Engineer: The target is a PadR family transcriptional regulator from a Gemmatimonadota bacterium, possibly just one domain of it.

Target sequence: MPGITPLTYQILLALADGDGHGYGIIKEIEQRSGSTSAPSTGALYLALQRMEGEGLIQEAPARPGDDARRRYYRLSAKGRRRAEQESIHLAVLVAAARDKKLIVGGAS

Starting minibinder, 75 residues: DEEEKKFEKLLEELIKKFIEAMKGAKSEEEKEKIFDKFAKTFEALAEEADDEKLREIAFDFMDELFDLFEAFMKQ

Modelled complex:
């Protein structure tokens, strides 16, 4: 399967445990990867648009009590399968990197 | 709250300017460039604020900006 971009995978991860909106998604990416590695705001929203068009994510209901402007997303079944496939692929590469001693620390 | 209300009014004015710019755009490429310009402005304001609540407000307005962008792209 053709690879997905790192940003696409990060968004899928951010939505894996429940619905998320733009601020929640970018906060999780920043927390995971640091603020200097986070996408620009425009890049995030254009990626969300492309992922929705590809059927990887879908709009989710607004949450009562939240700002009415917030737009929530959730993983589709296709998006979850794609995230699972990419996770397996990355796990194989991480194992190889550990074997070659490119990862300091961690369990082997 | 006075600071939050002032920040919201600033962002509301930017939304109005975005709408005016989008009305003048003739192509999807122009509309995308306008969206990118305004998104960068909202991001810069959020970073300059250096305040979690103001940053959250800026992103709420980004969701509105994006909704408007999509509406204009369907025209």
């Amino acid at each position: 399967m053709p690879g997905i971009t790192p940003l696409t995978y990060q968004i899928l991860l951010a939505l894996a445990d429940g619905d998320g909106h733009g601020y929640g998604i970018i906060k999780e990416i920043e927390q995971r990867s640091g603020s200097t590695s986070a996408p620009s705001t425009g890049a995030l929203y254009l990626a969300l648009q492309r992922m929705e068009g590809e059927g990887l994510i879908q709009e989710a209901p607004a949450r009562p009590g939240d700002d009415a402007r917030r737009r929530y997303y959730r993983l589709s079944a296709k998006g979850r399968r794609r995230a699972e496939q990419e996770s397996i692929h990355l796990a194989v590469l991480v194992a190889a990197a550990r074997d070659k001693k490119l990862i300091v620390g961690g369990a082997s | 709250d006075e600071e939050e209300k002032k920040f919201e009014k600033l962002l509301e004015e930017l939304i109005k300017k975005f709408i005016e710019a989008m009305k003048g755009a003739k192509s999807e490429e122009e509309k995308e460039k306008i969206f990118d310009k305004f998104a960068k402005t909202f991001e810069a304001l959020a970073e300059e604020a250096d305040d979690e609540k103001l940053r959250e407000i800026a992103f709420d307005f980004m969701d509105e900006l994006f909704d408007l962008f999509e509406a204009f792209m369907k025209q």

Where does it sit?

Analyst: Mainly with its third helix against target Y23, T41, Y45 and Q49 and the basic run R69, R70 and R71, while its second helix reaches T41, Y45 and L46. Every structure and outcome here is computed, with no experimental confirmation. We compare each variant with the reference, the best design so far.

Engineer: Is E56Q+F61Y likely to make the binder stickier?

Analyst: No, likely unchanged. In the third helix, Q56 still lies against target Y23 and R70 but loses the salt bridge to R70. Y61 adds a hydrogen bond to target R69. The two may cancel, and neither is kept.

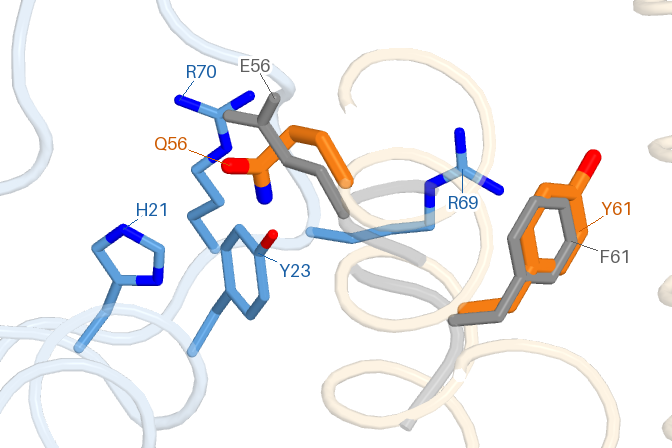
E56Q+F61Y near target Y23, R69 and R70, with old side chains gray, new ones orange and target residues blue. Here and below, any dashes link polar atoms that lie close in one sampled model; the description keeps to bonds found in a majority of the models.

Engineer: Does F69Y+E70Q strengthen the hold?

Analyst: Yes, predicted binding strengthens, making this the reference. Near the binder's C-terminus, E70 bridged to target R71 but sat close to the acidic target E52. Neutral Q70 hydrogen bonds to R71 without that repulsion. Y69 leaves target L46 and only grazes Q49. Charge relief is a plausible cause, though neither change is isolated.

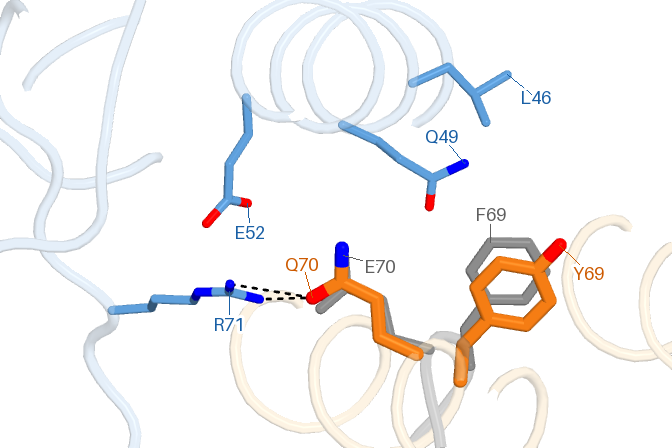
F69Y+E70Q beside target L46, Q49, E52 and R71.

Engineer: What is your best estimate for E52F+F61E?

Analyst: Much weaker binding, by this estimate. Binder E52, in the third helix, hydrogen bonded to target Y23 and paired with K27, whereas F52 finds no lasting contact. E61 gains a salt bridge to target R69, which apparently cannot make up for that.

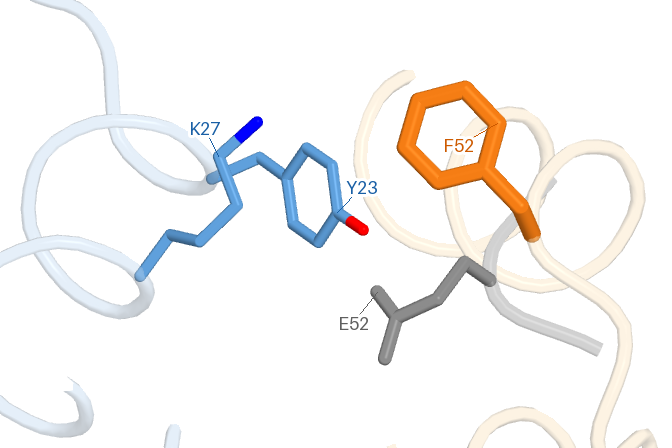
E52F with target Y23 and K27.

Engineer: Does E56Q alone favour or disfavour binding?

Analyst: It disfavours binding in the prediction. The amide keeps contact with target Y23 and R70 but cannot form the salt bridge, and binder E52 loses its backbone hydrogen bond to Y23. Either loss could matter in this reference.

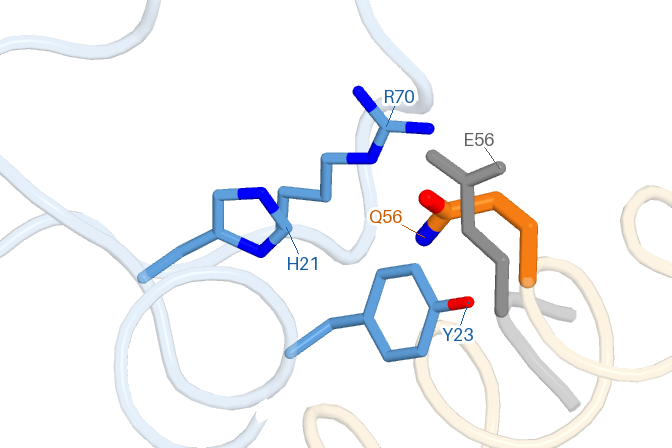
E56Q among target H21, Y23 and R70.

Engineer: Is the binder improved by F35P+D60Y?

Analyst: It appears not; predicted binding is far worse. The complex cannot be placed reliably, so the new contacts are unknown. Proline may disrupt the second helix, where F35 brushed target L46, and tyrosine removes the charge that paired D60, in the third, with target R70. Either could be responsible.

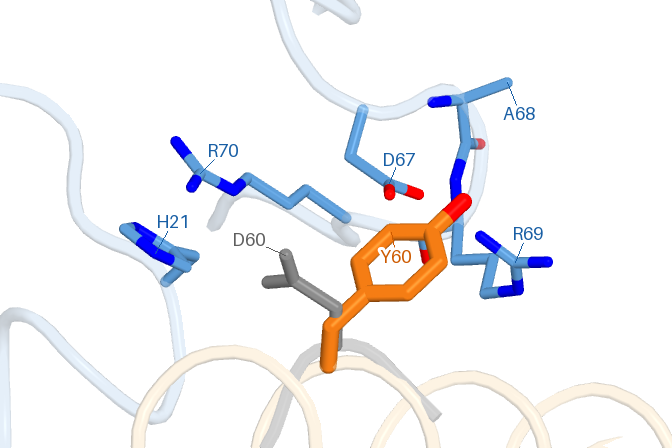
D60Y laid onto the earlier design's pose, near target D67, R69 and R70.

Engineer: Is F66H+Q70K likely to make it stickier?

Analyst: Yes, likely stickier, and both are carried forward. In the third helix, H66 keeps a ring against target Y45 and Q49, adding hydrogen bonds to the Y45 backbone and to Q49. K70 gives up target R71 to lie along Q49 and form a salt bridge with target E52. Both suit this polar patch, so the credit cannot be divided.

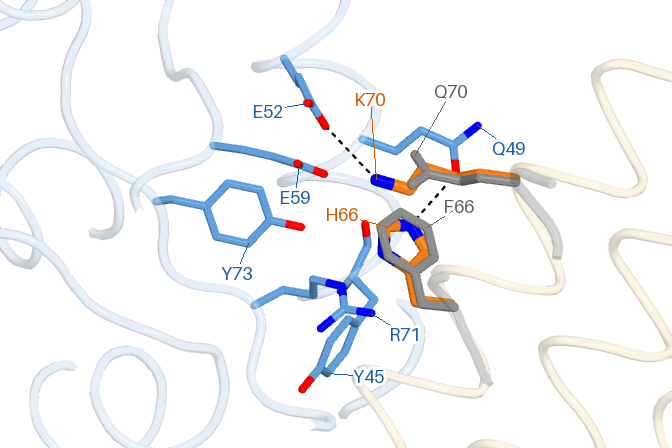
F66H+Q70K by target Y45, Q49, E52 and R71.

Engineer: Does E43M+M62I tighten the binder's grip?

Analyst: No, modelled binding gets much weaker. M43, in the second helix, still touches target T41 but loses the hydrogen bond to its backbone. I62, in the third, keeps T41 and Y45, though binder E52 and F59 lose backbone hydrogen bonds. Branched isoleucine may fit less well than flexible methionine, but the contacts hardly explain so large a drop.

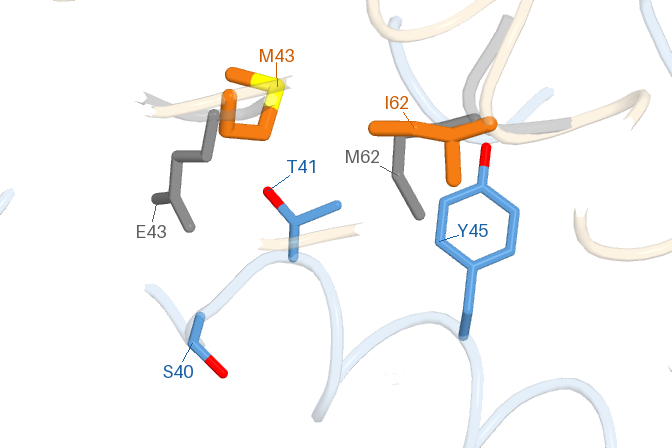
E43M+M62I against target T41 and Y45.

Engineer: Would you estimate that D36M strengthens, weakens or preserves binding?

Analyst: Strengthens it greatly, by this estimate, and it becomes the reference. D36, in the second helix, had no stable contact. M36 settles onto target G42 and L46. Glycine leaves room for a long side chain and leucine offers a nonpolar partner, so hydrophobic burial probably explains the gain, which comes despite binder E43 and E52 each losing a hydrogen bond.

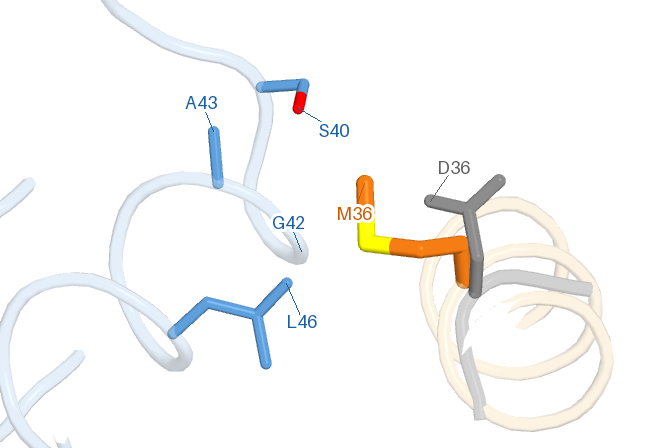
D36M beside target G42, A43 and L46.

Engineer: Comment on E43V+E52S.

Analyst: The prediction strongly disfavours it. V43 still touches target T41, but serine is short and uncharged, and position 52 loses both target Y23 and K27. Binder H66 also drops its hydrogen bond to Q49. I suspect position 52, though valine may contribute.

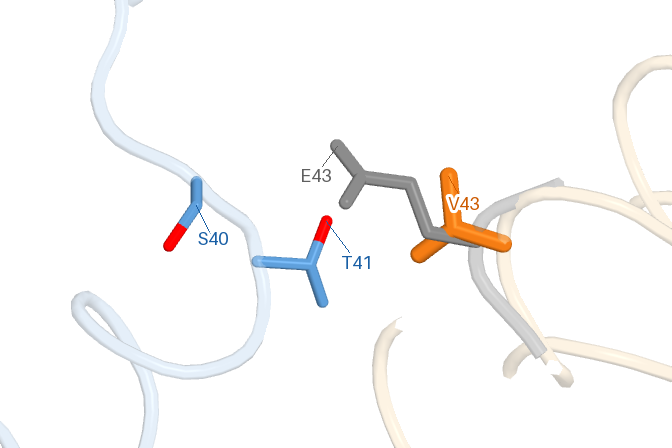
E43V near target S40 and T41.

Engineer: Is L10T an improvement?

Analyst: It appears not; predicted binding stays about level. This first-helix position has no steady contact with the target as either residue, so the reference stands.

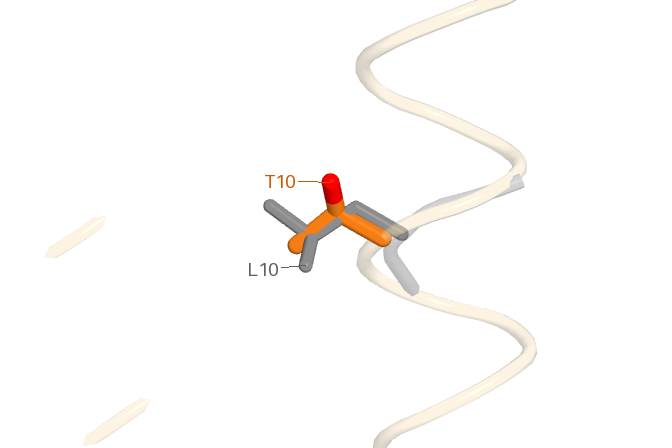
L10T, with no target residue close enough to be drawn.

Engineer: Is H66I likely to be stickier?

Analyst: No, likely less sticky. Isoleucine still touches target Y45 but loses Q49 and both of histidine's hydrogen bonds. A flat ring seems to span this site better than a branched aliphatic group.

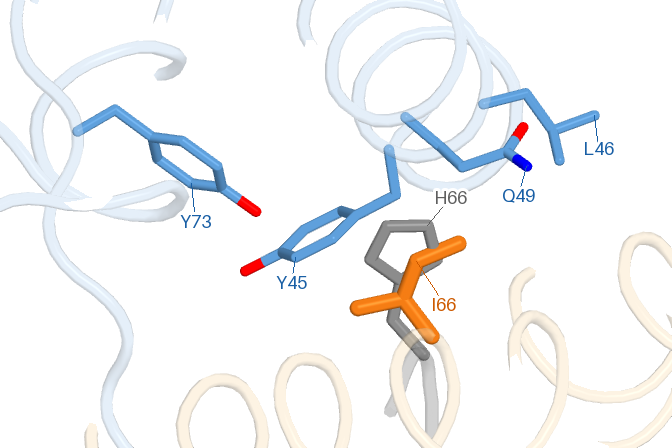
H66I with target Y45, L46 and Q49.

Engineer: Does E52L+D67G strengthen the hold?

Analyst: No, computed binding gets weaker. L52 only skims target Y23, without the hydrogen bond or the K27 salt bridge. Glycine removes binder D67's salt bridge to target R71 and may loosen the third helix. Either could account for the decline.

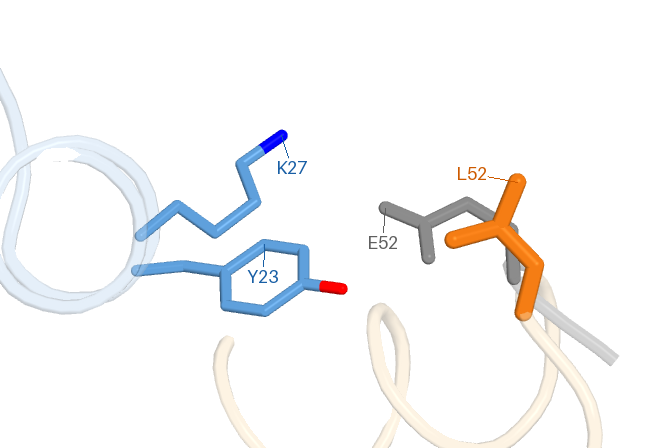
E52L near target Y23 and K27.

Engineer: What is your estimate for E43R?

Analyst: It weakens binding, by this estimate. E43 simply rested on target T41, while R43 adds a hydrogen bond there and a salt bridge to target E30. However, binder E47 now sits near the like-charged E30, and binder Y69 leaves Q49. Those shifts may outweigh the new bonds, though the contacts do not settle it.

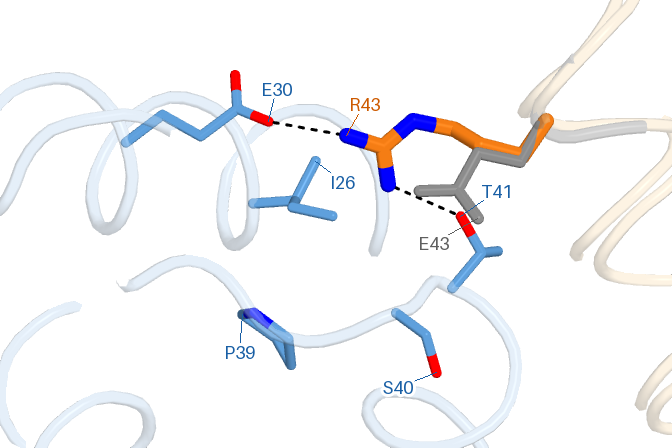
E43R with target E30 and T41.

Engineer: Does E56N favour or disfavour binding?

Analyst: Neither, in the prediction, so E56 stays. Both residues lie against target Y23. In this reference E56 already lacks its salt bridge to target R70, which may be why losing the charge costs less than it did with E56Q alone.

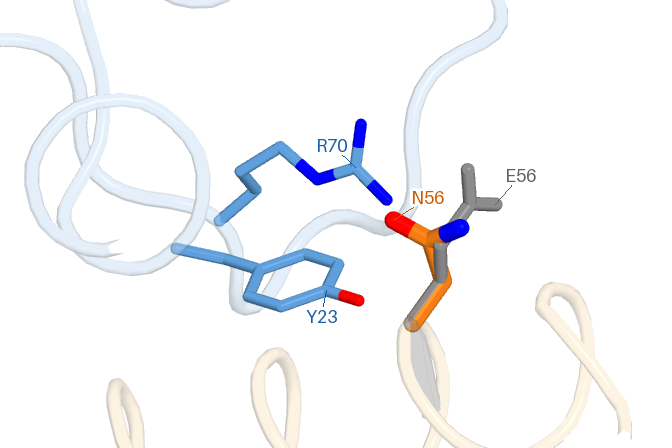
E56N beside target Y23 and R70.

Engineer: Is the binder improved by F59E+D63L?

Analyst: It appears not; modelled binding worsens sharply. In the middle of the third helix, F59 covered target Y23, I26 and T41. E59 bridges to target R70 but keeps only Y23 of those. L63 retains its neighbours yet cannot make aspartate's hydrogen bonds to target Y45 and the R71 backbone. Binder E52 also loses Y23 and K27. Both central positions seem to have the opposite of the chemistry they need.

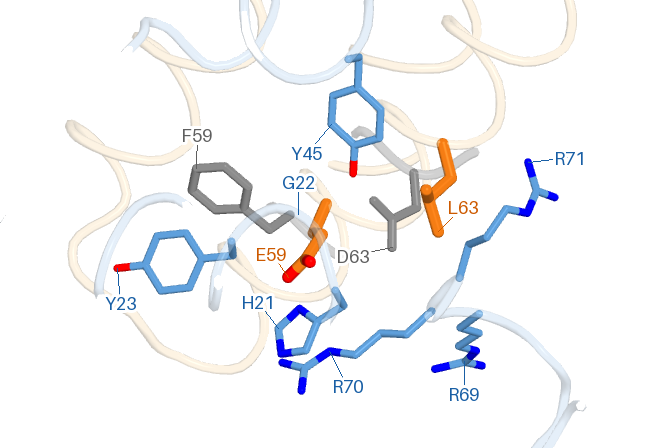
F59E+D63L among target Y23, Y45, R70 and R71.

Engineer: Is F59Y+H66F likely to add stickiness?

Analyst: No, likely unchanged, and neither is kept. Y59 preserves the packing on target Y23, I26 and T41 and adds a hydrogen bond to T41. F66 loses histidine's hydrogen bonds but covers target Y45, L48 and Q49. Keeping both rings may be enough, or a gain may offset a loss.

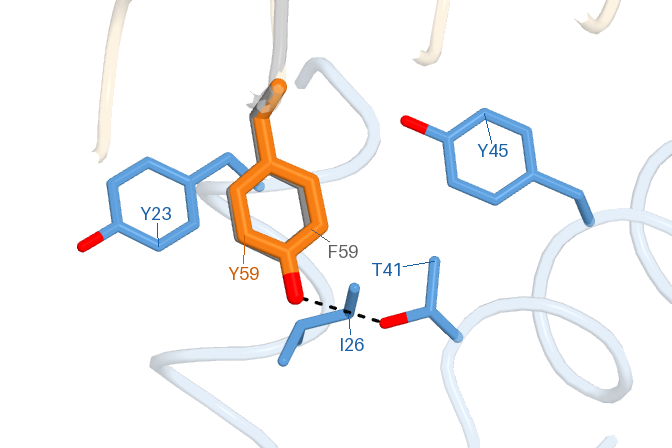
F59Y against target Y23, I26, T41 and Y45.

Engineer: Does D60E+K70D strengthen the hold?

Analyst: No, predicted binding gets weaker. The longer E60 loses the salt bridge to target R70 while staying near the acidic target D67. D70 bonds with target Q49 and R71 but gives up the pairing with target E52, and binder H66 loses its hydrogen bond to Q49. Either change could be at fault.

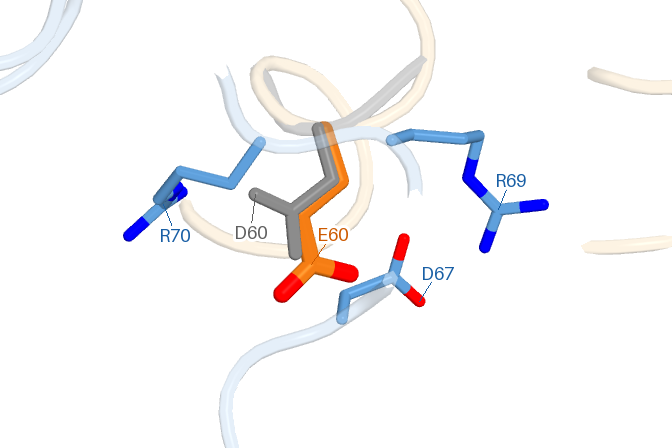
D60E near target D67, R69 and R70.

Engineer: Which design comes out best overall?

Analyst: The one carrying D36M+F66H+F69Y+E70K. It is predicted to bind far better than the start, with a confidently modelled interface.

Final sequence: DEEEKKFEKLLEELIKKFIEAMKGAKSEEEKEKIFMKFAKTFEALAEEADDEKLREIAFDFMDELHDLYKAFMKQ

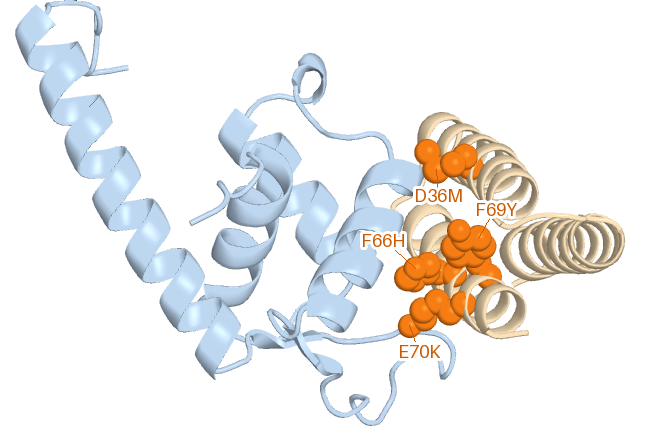
The whole final complex, with the target pale blue, the binder pale orange and side chains that differ from the start as orange spheres.

Engineer: So what does this target want from a binder?

Analyst: The predictions favour a nonpolar centre with well-matched polar groups around it. The clearest single gain is methionine at binder position 36, over target G42 and L46. They also favour an aromatic at 59 against target Y23, I26 and T41, and a ring at 66 spanning Y45 and Q49. Binder F35 and M62 pack on Y45, and Y69 on L46 and Q49, though their separate worth is unknown.

Among polar binder residues, they favour E52 for target Y23 and K27, D60 for target R70, D63 for Y45 and the R71 backbone, D67 for R71, and K70 for target E52. These preferences rest on paired changes, so each is less certain. Binder E43 is best left beside T41, since every variant replacing it fares worse.

They argue against stripping those charges, putting an acid at 59 or 70, using isoleucine at 66, or placing proline or glycine within the contact helices. An extra salt bridge is no guarantee of better predicted binding when other contacts shift to make room for it.